# Reading a minibinder's interface with a diatom dioxygenase subunit

The starting design is a 75-residue minibinder with three helices. Its third helix makes most of the contacts with the target, while the other two helices and a loop add the rest. The target is an extradiol ring-cleavage dioxygenase class III enzyme subunit B domain-containing protein from Bacillariophyta, possibly a single domain of it.

Target sequence: MKFPVLFLNHGGGPLPLMGRQLHLAAHMKQVVKQHLPLEKPKSIVVLSAHWESDPIKISSAEAPKMYYDYSGFPPETYKYQYPAPGSPQLATKIHSLFEDNGIPSELDPARGFDHGVFVPLMLMYPDADIPVVCVSLHSSLSADTNMEVGAALQPLRDEGVLILGSGYTFHNMHAFFNPSPETHEASKLFNEWLKTTITGPGNVATKLSRWEQAPGARVAHPREEHLMPLLIVMAAGGIGTTPKVIFDLPDDHENHAVSGYLFE

Starting binder: MTAEEFKKLLEELTKEFLKILREEEGDEAAEKMAEWVKLMDNHLPLPTKNPDFKKYYKAYDDFLEKEMEKVYDGQ

A model of the two together, with the target as the first chain:
Amino acid sequence: MKFPVLFLNHGGGPLPLMGRQLHLAAHMKQVVKQHLPLEKPKSIVVLSAHWESDPIKISSAEAPKMYYDYSGFPPETYKYQYPAPGSPQLATKIHSLFEDNGIPSELDPARGFDHGVFVPLMLMYPDADIPVVCVSLHSSLSADTNMEVGAALQPLRDEGVLILGSGYTFHNMHAFFNPSPETHEASKLFNEWLKTTITGPGNVATKLSRWEQAPGARVAHPREEHLMPLLIVMAAGGIGTTPKVIFDLPDDHENHAVSGYLFE
Amino acid sequence: MTAEEFKKLLEELTKEFLKILREEEGDEAAEKMAEWVKLMDNHLPLPTKNPDFKKYYKAYDDFLEKEMEKVYDGQ
């Protein structure tokens, strides 16, 4: 059985755990029951927008620590714990997959869980009883290079691994503080382009490699690190995968449009 | 918070960020980033392939993200 591949929008810092960003928080709380198999995965591999490296890095600690990569929040937000084990065995397997595919990589025994990892997982799998390994983005932010990383991970789907991309399909903080008719139109156009491209006919990887040419693309992503997890996990889904839009937050006065995806 | 209040806050935060960038990376870095903020303000094309843009924009975006988090916390 091939385990589904998931992309989600992880929110701002700890906000979804604090009772904020309710649409995102509700989706993360419900996605397992609504869209994933009843049987829990044997392990989870996370691609977080908040970890970039060249060469690719793979977290290899047996008991990864927390990495509170935010600041200025109440003291309780630095006390969240997600005591899921790591998996040095899975990390070594991933290193071998990358080596077999000509992708340079290194094990990282010190990397802990950033908020792009622990926020979604605390809402999705609160028991923290599933081993978690994190894999960095390729810091070139090249669509093609990052999709090669994703494609190399595809065999893990046959081994009960949930591959999770954690990012945002619109990430422009300047536009958050200064929204305009132009930024709202760009978010609508780029979100529609993503949905139709991913679920539509033709070669999705070729179209996504040209994401920069999509309408609204550079308003949505002046820097593309939050988009790359989606491209990675789309490629990890592989040939014969059925893509689905499982979350679609429309553009409105308070939000720019974003979407989440399942590949099964 | 109102749209005008967010826009005014962005102006204040941008000035603060540019001061920090000047202290850490020098006058030229701050001047480049100030010009790029003007492009953002006017919805003009950004030099997204420029390595300096990618570096300074990441720092700016991260800074604004931290300040947005405080705005929600301070409600």
């Amino acid at each position: 059985m091939k385990f589904p591949v998931l992309f989600l929008n992880h929110g701002g810092g700890p906000l979804p755990l604090m009772g904020r960003q309710l649409h995102l928080a509700a989706h993360m709380k419900q996605v397992v029951k609504q869209h994933l198999p009843l049987e829990k995965p044997k392990s989870i591999v996370v691609l977080s927008a908040h970890w970039e490296s060249d060469p690719i890095k793979i977290s290899s600690a047996e008991a990864p620590k927390m990495y509170y990569d935010y600041s200025g929040f109440p003291p309780e937000t630095y006390k969240y714990q997600y005591p899921a084990p790591g998996s040095p065995q899975l990390a070594t397997k991933i290193h071998s997959l990358f080596e077999d595919n000509g992708i340079p990589s290194e094990l990282d025994p010190a990397r802990g869980f950033d908020h792009g990892v622990f926020v979604p997982l605390m809402l999705m799998y609160p028991d923290a009883d599933i081993p978690v390994v994190c894999v960095s983005l390729h810091s070139s932010l090249s669509a093609d290079t990052n999709m090669e990383v994703g494609a190399a991970l595809q065999p893990l789907r046959d081994e009960g691994v949930l591959i999770l991309g954690s990012g945002y399909t619109f990430h422009n903080m300047h536009a958050f503080f200064n929204p305009s008719p132009e930024t709202h139109e760009a978010s609508k156009l780029f979100n529609e382009w993503l949905k139709t491209t991913i679920t539509g006919p033709g070669n999705v990887a070729t179209k996504l490699s040209r994401w920069e040419q999509a309408p609204g693309a550079r308003v949505a992503h002046p820097r593309e690190e939050h988009l790359m997890p989606l491209l990675i996990v789309m490629a990890a889904g592989g040939i014969g995968t059925t893509p689905k839009v499982i979350f679609d937050l429309p553009d409105d006065h308070e939000n720019h449009a974003v979407s989440g995806y399942l590949f099964e | 918070m109102t749209a005008e209040e967010f826009k005014k806050l962005l102006e204040e935060l941008t000035k603060e960020f540019l001061k920090i960038l000047r202290e850490e990376e020098g006058d030229e870095a701050a001047e480049k980033m100030a010009e790029w903020v003007k492009l953002m303000d006017n919805h003009l094309p950004l030099p997204t392939k420029n390595p300096d843009f990618k570096k300074y924009y990441k720092a700016y975006d991260d800074f604004l993200e931290k300040e947005m988090e405080k705005v929600y916390d301070g409600q």

All three binder helices meet around the target's Met173, His174, Phe176 and Phe177. One end of helix 3 lies by the target's Pro222, Arg223 and Glu224, and the other reaches its Leu15 and Phe73.

Every structure and outcome here reflects a computed picture of the interface, with nothing measured at the bench. Each mutant is compared with the parent, the best design up to that point.

## 1. Methionine 40 to serine

Binder Met40, in helix 2, rests against target His174. What happens when it becomes a small, polar serine?

Result: Predicted binding is greatly reduced, and the mutant cannot be placed reliably on the target. Serine is probably too short to supply the surface that methionine offers the histidine ring.

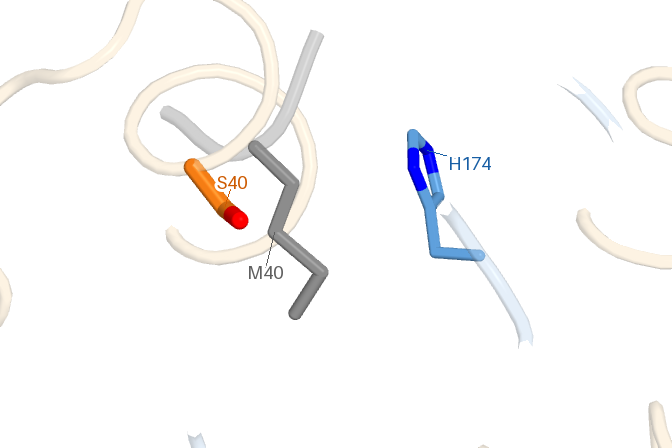
Methionine 40 to serine, overlaid on the parent's pose, with the old side chain gray, the new one orange and target His174 blue. In every panel, a dashed line is a polar contact in that particular model; the description keeps to bonds found in a majority of the models.

## 2. Tyrosine 60 to leucine

Binder Tyr60 meets the same target histidine from helix 3. How does leucine fare there?

Result: Predicted affinity is much lower. Leu60 makes no consistent contact, the binder shifts, and contacts with target Phe177, Asn178 and Ser180 are lost elsewhere. The tyrosine's broad ring may help set the binder's orientation.

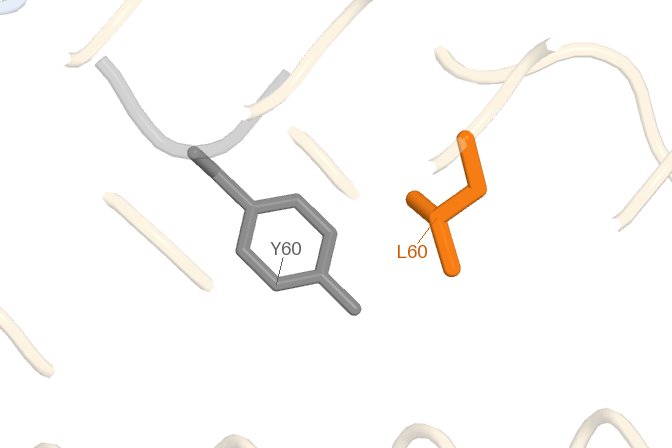
Tyrosine 60 to leucine, with the parent overlaid on the mutant's pose and no target residue near enough to draw.

## 3. Leucine 10 to lysine

In helix 1, binder Leu10 nestles against target His174, Phe177 and Asn178. What does a positively charged lysine do here?

Result: Predicted binding is sharply reduced, with no dependable arrangement of the complex. A likely reason is the cost of stripping water from a charge beside a phenylalanine ring.

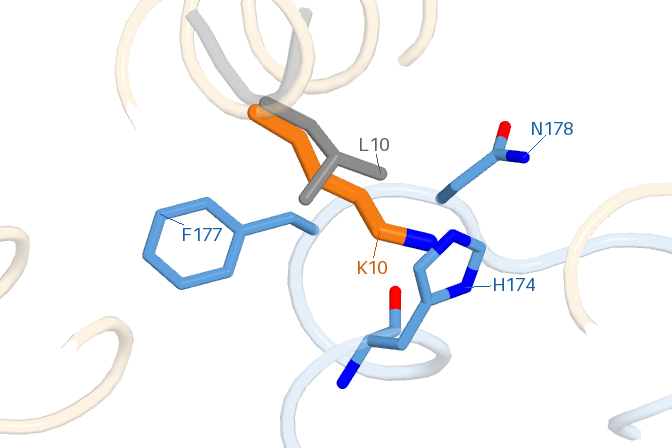
Leucine 10 to lysine, overlaid on the parent's pose beside target His174, Phe177 and Asn178.

## 4. Leucine 46 to aspartate and tyrosine 60 to phenylalanine

The binder's loop residue Leu46 grazes target Pro222, and its Tyr60 leans on target His174. What follows from charging the first and removing the second's hydroxyl?

Result: The mutant has far lower predicted affinity, and its position is uncertain. The new charge, the missing hydroxyl or both could be responsible.

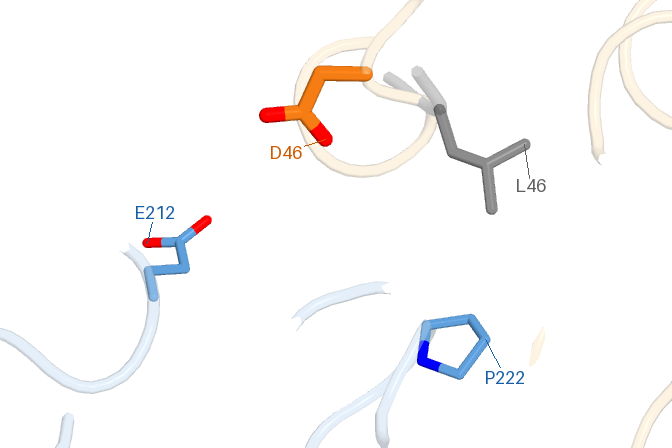
Leucine 46 to aspartate, overlaid on the parent's pose near target Glu212 and Pro222.

## 5. Lysine 49 to glycine

Binder Lys49, in the same loop, only brushes target Glu212. Does removing its side chain matter?

Result: Predicted binding is strongly reduced, and no convincing complex emerges. So faint a contact does not explain this. Glycine may loosen the loop, or the lysine's charge may help from a distance.

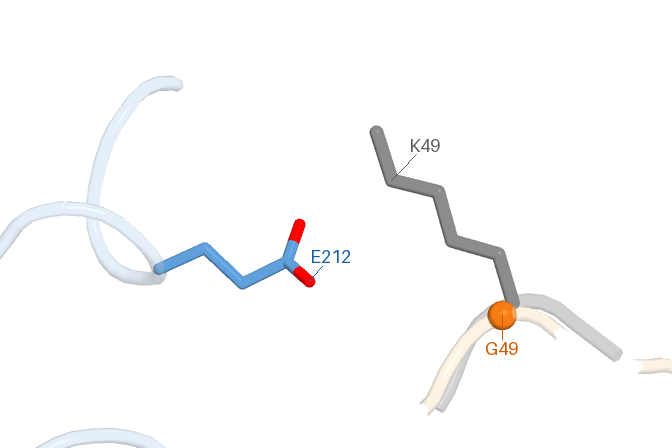
Lysine 49 to glycine, overlaid on the parent's pose near target Glu212.

## 6. Leucine 64 to isoleucine

Binder Leu64, in helix 3, touches target Met173, His174 and Phe177. How does its isomer compare?

Result: Predicted affinity is lower. Ile64 keeps target Met173 and Phe177 but misses His174. Binder Leu13 also leaves target Phe177, and binder Asp61 loses its hydrogen bond to the target's Met173 backbone. Branching nearer the backbone seems to disturb a close fit.

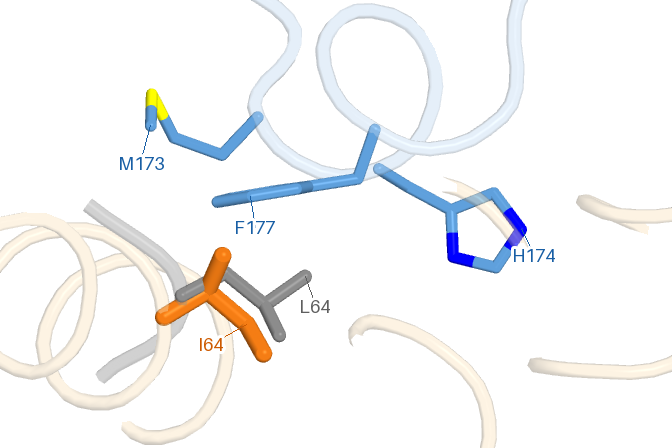
Leucine 64 to isoleucine, with target Met173, His174 and Phe177.

## 7. Lysine 54 to arginine

Early in helix 3, binder Lys54 forms a salt bridge with target Glu224 and a backbone hydrogen bond to target Arg223. What does a different positive side chain change?

Result: Predicted binding is improved, and this mutant becomes the parent. Arg54 keeps the salt bridge, although it lies near the target's positive Arg218 and Arg223. Elsewhere, binder Lys49 pairs with target Glu212, binder Glu65 hydrogen bonds to the target's Gly13 backbone, and binder Val71 meets target Phe177. The gain may come from better seating overall.

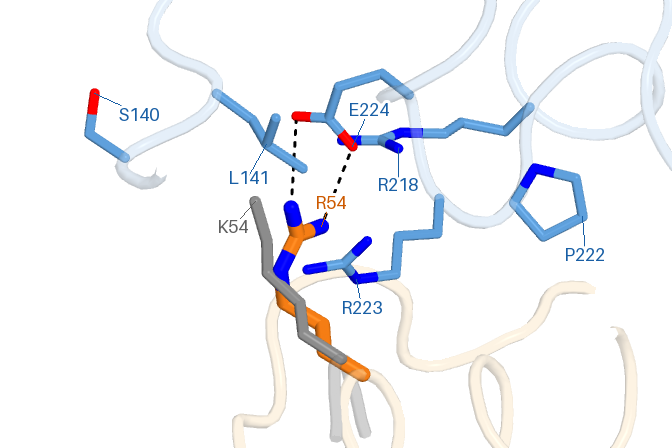
Lysine 54 to arginine, with target Arg218, Pro222, Arg223 and Glu224.

## 8. Arginine 54 to glutamate

Binder Arg54 now pairs with target Glu224 beside two target arginines. What if its charge is reversed?

Result: Predicted affinity is lower. Glu54 forms a salt bridge with target Arg223 instead, but binder Lys49 and Asp61 lose their respective links to target Glu212 and His171. The new pair apparently does not repay those losses.

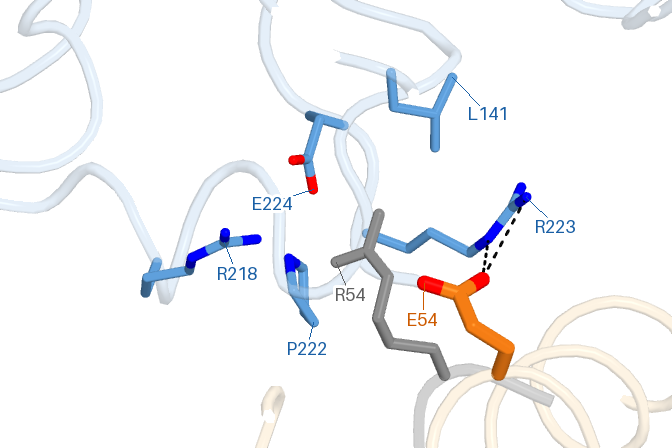
Arginine 54 to glutamate, with target Arg218, Arg223 and Glu224.

## 9. Leucine 64 to serine and methionine 68 to histidine

Binder Leu64 covers target Met173, His174 and Phe177. One turn along, binder Met68 touches target Gly12, Leu15, Met173 and Phe176. How does a more polar pair behave?

Result: Predicted binding is greatly reduced, leaving the binder without a reliable placement. Lost hydrophobic packing is the likely cause, though the two substitutions cannot be separated here.

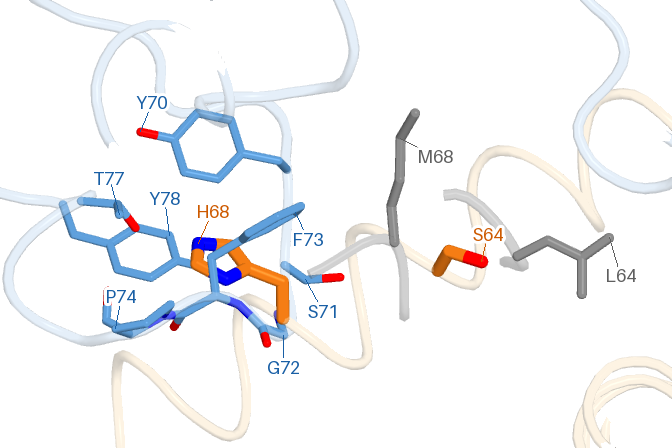
Leucine 64 to serine and methionine 68 to histidine, overlaid on the parent's pose near target Tyr70, Phe73 and Pro74.

## 10. Leucine 10 to glutamate and leucine 46 to glutamate

Binder Leu10 lies against target His174, Phe177 and Asn178, while binder Leu46 skims target Pro222. What is the effect of making both acidic?

Result: Predicted affinity is far lower, and the model settles on no trustworthy complex. Every mutant with a charge at either position fares badly, which suggests a preference for nonpolar residues, but position 46 is never changed alone.

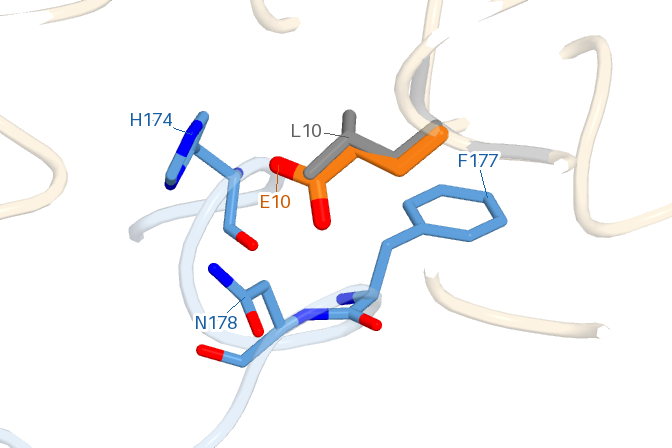
Leucine 10 to glutamate, overlaid on the parent's pose beside target His174, Phe177 and Asn178.

## 11. Arginine 54 to tryptophan

Binder Arg54 has its salt bridge to target Glu224. What does a large, neutral aromatic do in its place?

Result: Predicted binding is reduced. Trp54 lies against target Ser140 and Leu141, the salt bridge is gone, and binder Thr48 parts from target Pro222. The new packing seems to be worth less than the interactions arginine supports.

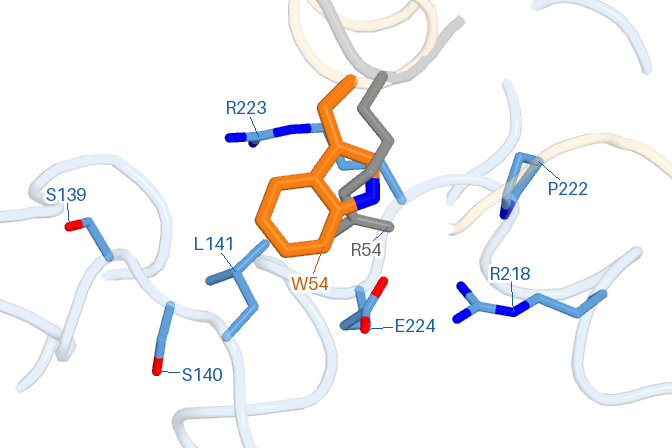
Arginine 54 to tryptophan, with target Ser140, Leu141, Arg223 and Glu224.

## 12. Valine 71 to isoleucine

Late in helix 3, binder Val71 touches target Phe176 and Phe177. Does one more carbon make a difference?

Result: Predicted binding is essentially unchanged, so valine stays. Ile71 only grazes target Phe177, while binder Met68 gains that ring and loses target Leu15. The contacts appear to rearrange without net benefit.

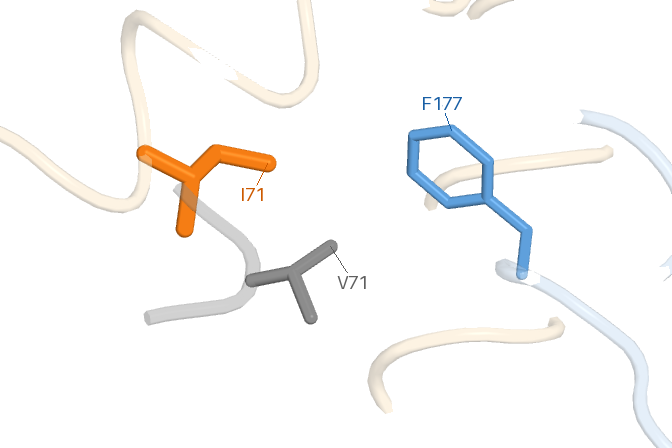
Valine 71 to isoleucine beside target Phe177, with the parent overlaid on the mutant's pose.

## 13. Tyrosine 72 to isoleucine

Binder Tyr72 spreads over target Leu15, Arg20, Gln21 and Phe176. How does a smaller, aliphatic residue compare at this end of helix 3?

Result: Predicted affinity is about the same, and the parent is kept. Ile72 retains only target Leu15 and Gln21, suggesting that the ring's other contacts add little.

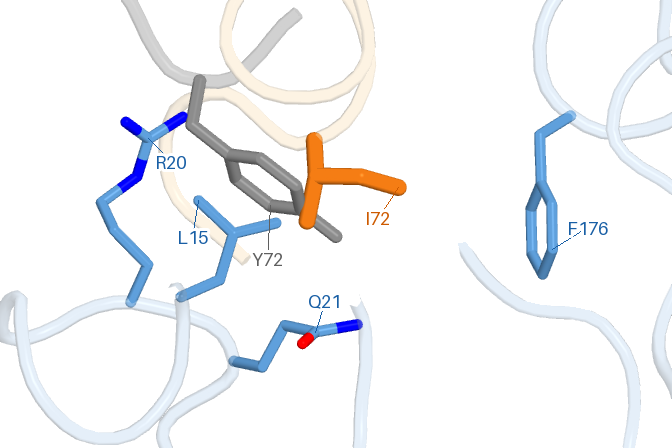
Tyrosine 72 to isoleucine, with target Leu15, Arg20, Gln21 and Phe176.

## 14. Threonine 48 to alanine and glutamate 65 to glutamine

In the loop, binder Thr48 hydrogen bonds to target Arg218 and touches target Pro222. In helix 3, binder Glu65 bonds to the target's Gly13 backbone and rests on its Met173. What comes of trimming one and neutralizing the other?

Result: Predicted binding is effectively unchanged, and neither substitution is carried forward. Ala48 still touches target Arg218, and Gln65 target Met173. Both hydrogen bonds disappear, so they seem dispensable.

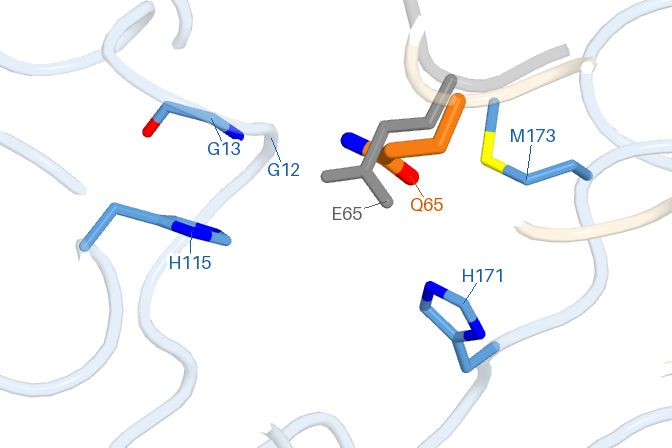
Glutamate 65 to glutamine, with target Gly13, His171 and Met173.

## 15. Glutamate 69 to alanine and aspartate 73 to phenylalanine

Near the tip of helix 3, binder Glu69 contacts target Met18, Phe73 and Pro74, and binder Asp73 just reaches target Arg20. What happens when both become nonpolar?

Result: Predicted affinity is higher, and both substitutions pass into the new parent. Ala69 sits against target Gly72 and Phe73, while the binder's new phenylalanine covers target Leu15, Met18, Phe73 and Pro74. This greasy patch probably suits the pair better than two acids, though neither substitution can be credited alone.

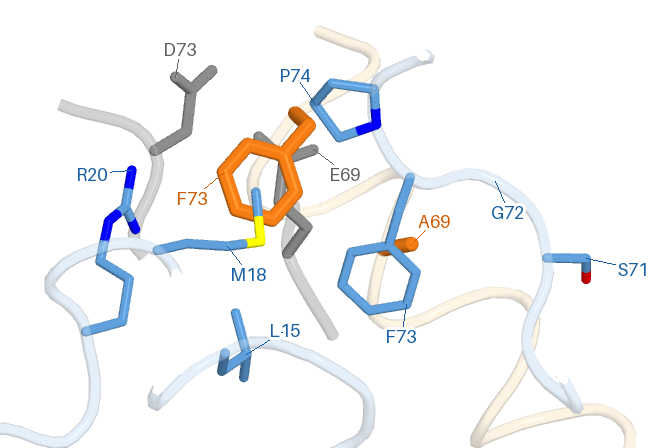
Glutamate 69 to alanine and aspartate 73 to phenylalanine, with target Leu15, Met18, Arg20, Phe73 and Pro74.

## 16. Phenylalanine 6 to lysine

Binder Phe6, in helix 1, lies against target Phe177. How does lysine do in place of this ring?

Result: Predicted binding is improved, making this mutant the parent. Lys6 still touches target Phe177 and adds a hydrogen bond to the target's Phe176 backbone. Its carbon chain plausibly preserves the packing while its amine finds a polar partner, something lysine at position 10 may be unable to do.

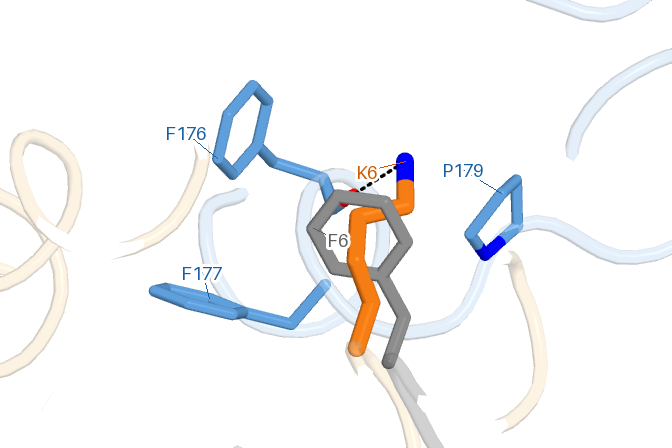
Phenylalanine 6 to lysine, with target Phe176, Phe177 and Pro179.

## 17. Methionine 68 to glutamine

Binder Met68 now touches target Gly12, Phe73, Met173 and Phe176. What does a polar side chain of similar length do?

Result: Predicted affinity holds roughly level, and methionine is retained. Gln68 reaches the same target residues, so length and flexibility may count for more here than strict hydrophobicity.

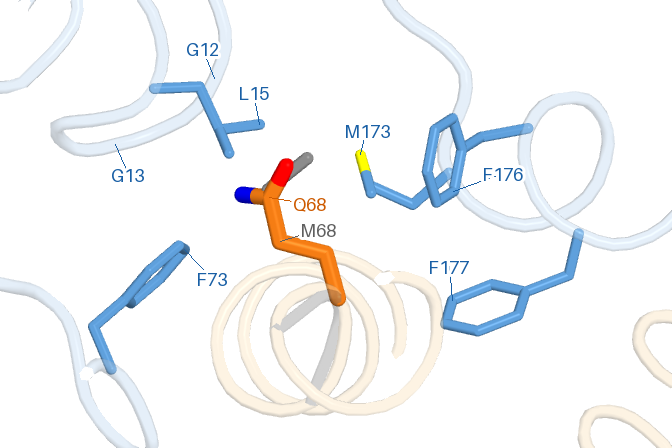
Methionine 68 to glutamine, with target Gly12, Phe73, Met173 and Phe176.

## 18. Methionine 40 to arginine

Binder Met40 still rests on target His174. How does a long, positively charged replacement fare?

Result: Predicted binding is greatly reduced. Arg40 touches target His174 and hydrogen bonds to it, but binder Asp41 loses its own bond to that histidine, and contacts with target Pro222 and Arg223 slip. Arginine may displace a better partner. Taken with the serine mutant, this suggests the site needs both reach and nonpolar character.

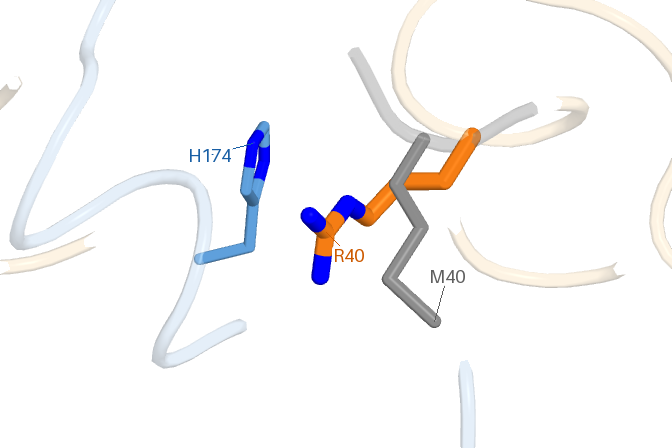
Methionine 40 to arginine, with target His174.

## The best design

The best design is mutant 16, whose predicted affinity is far higher than the starting binder's. It carries phenylalanine 6 to lysine, lysine 54 to arginine, glutamate 69 to alanine and aspartate 73 to phenylalanine.

Final binder: MTAEEKKKLLEELTKEFLKILREEEGDEAAEKMAEWVKLMDNHLPLPTKNPDFRKYYKAYDDFLEKEMAKVYFGQ

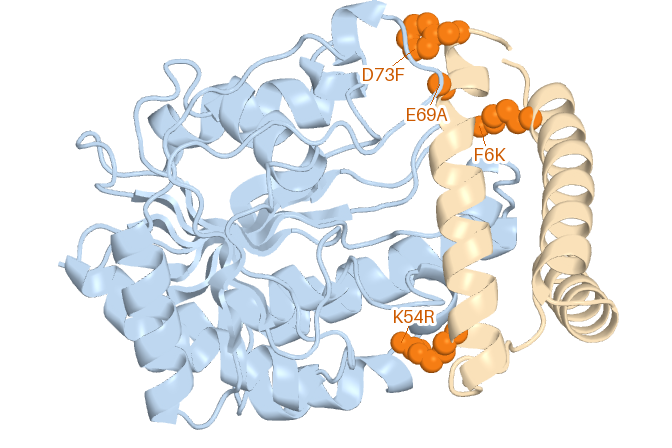
The whole final complex, with the target pale blue, the binder pale orange and side chains that differ from the start as orange spheres.

## What this target wants from a binder

The predictions favor close, largely nonpolar packing around target Met173, His174 and Phe177. The binder supplies it through Leu10, Met40, Tyr60 and Leu64, with hydrogen bonds from its Asp41 and Asp61 alongside. Shape appears to matter as well as chemistry, since even isoleucine at position 64 lowers predicted affinity.

Around that core, they favor arginine at binder position 54, facing target Glu224, and lysine at position 6, reaching the target's Phe176 backbone. Binder Ala69 and Phe73 are favored as a pair over the patch around target Met18, Phe73 and Pro74. Binder positions 48, 65, 68, 71 and 72 allow some variation, accepting alanine, glutamine, glutamine, isoleucine and isoleucine respectively.

The predictions argue against a charge at binder position 10, serine or arginine at 40, leucine at 60, and glutamate or tryptophan at 54. The binder's loop also needs care: glycine at 49 is strongly disfavored, and acids at 46 are suspect, though seen only alongside other substitutions. A new salt bridge or hydrogen bond is best judged together with the contacts lost when it forms.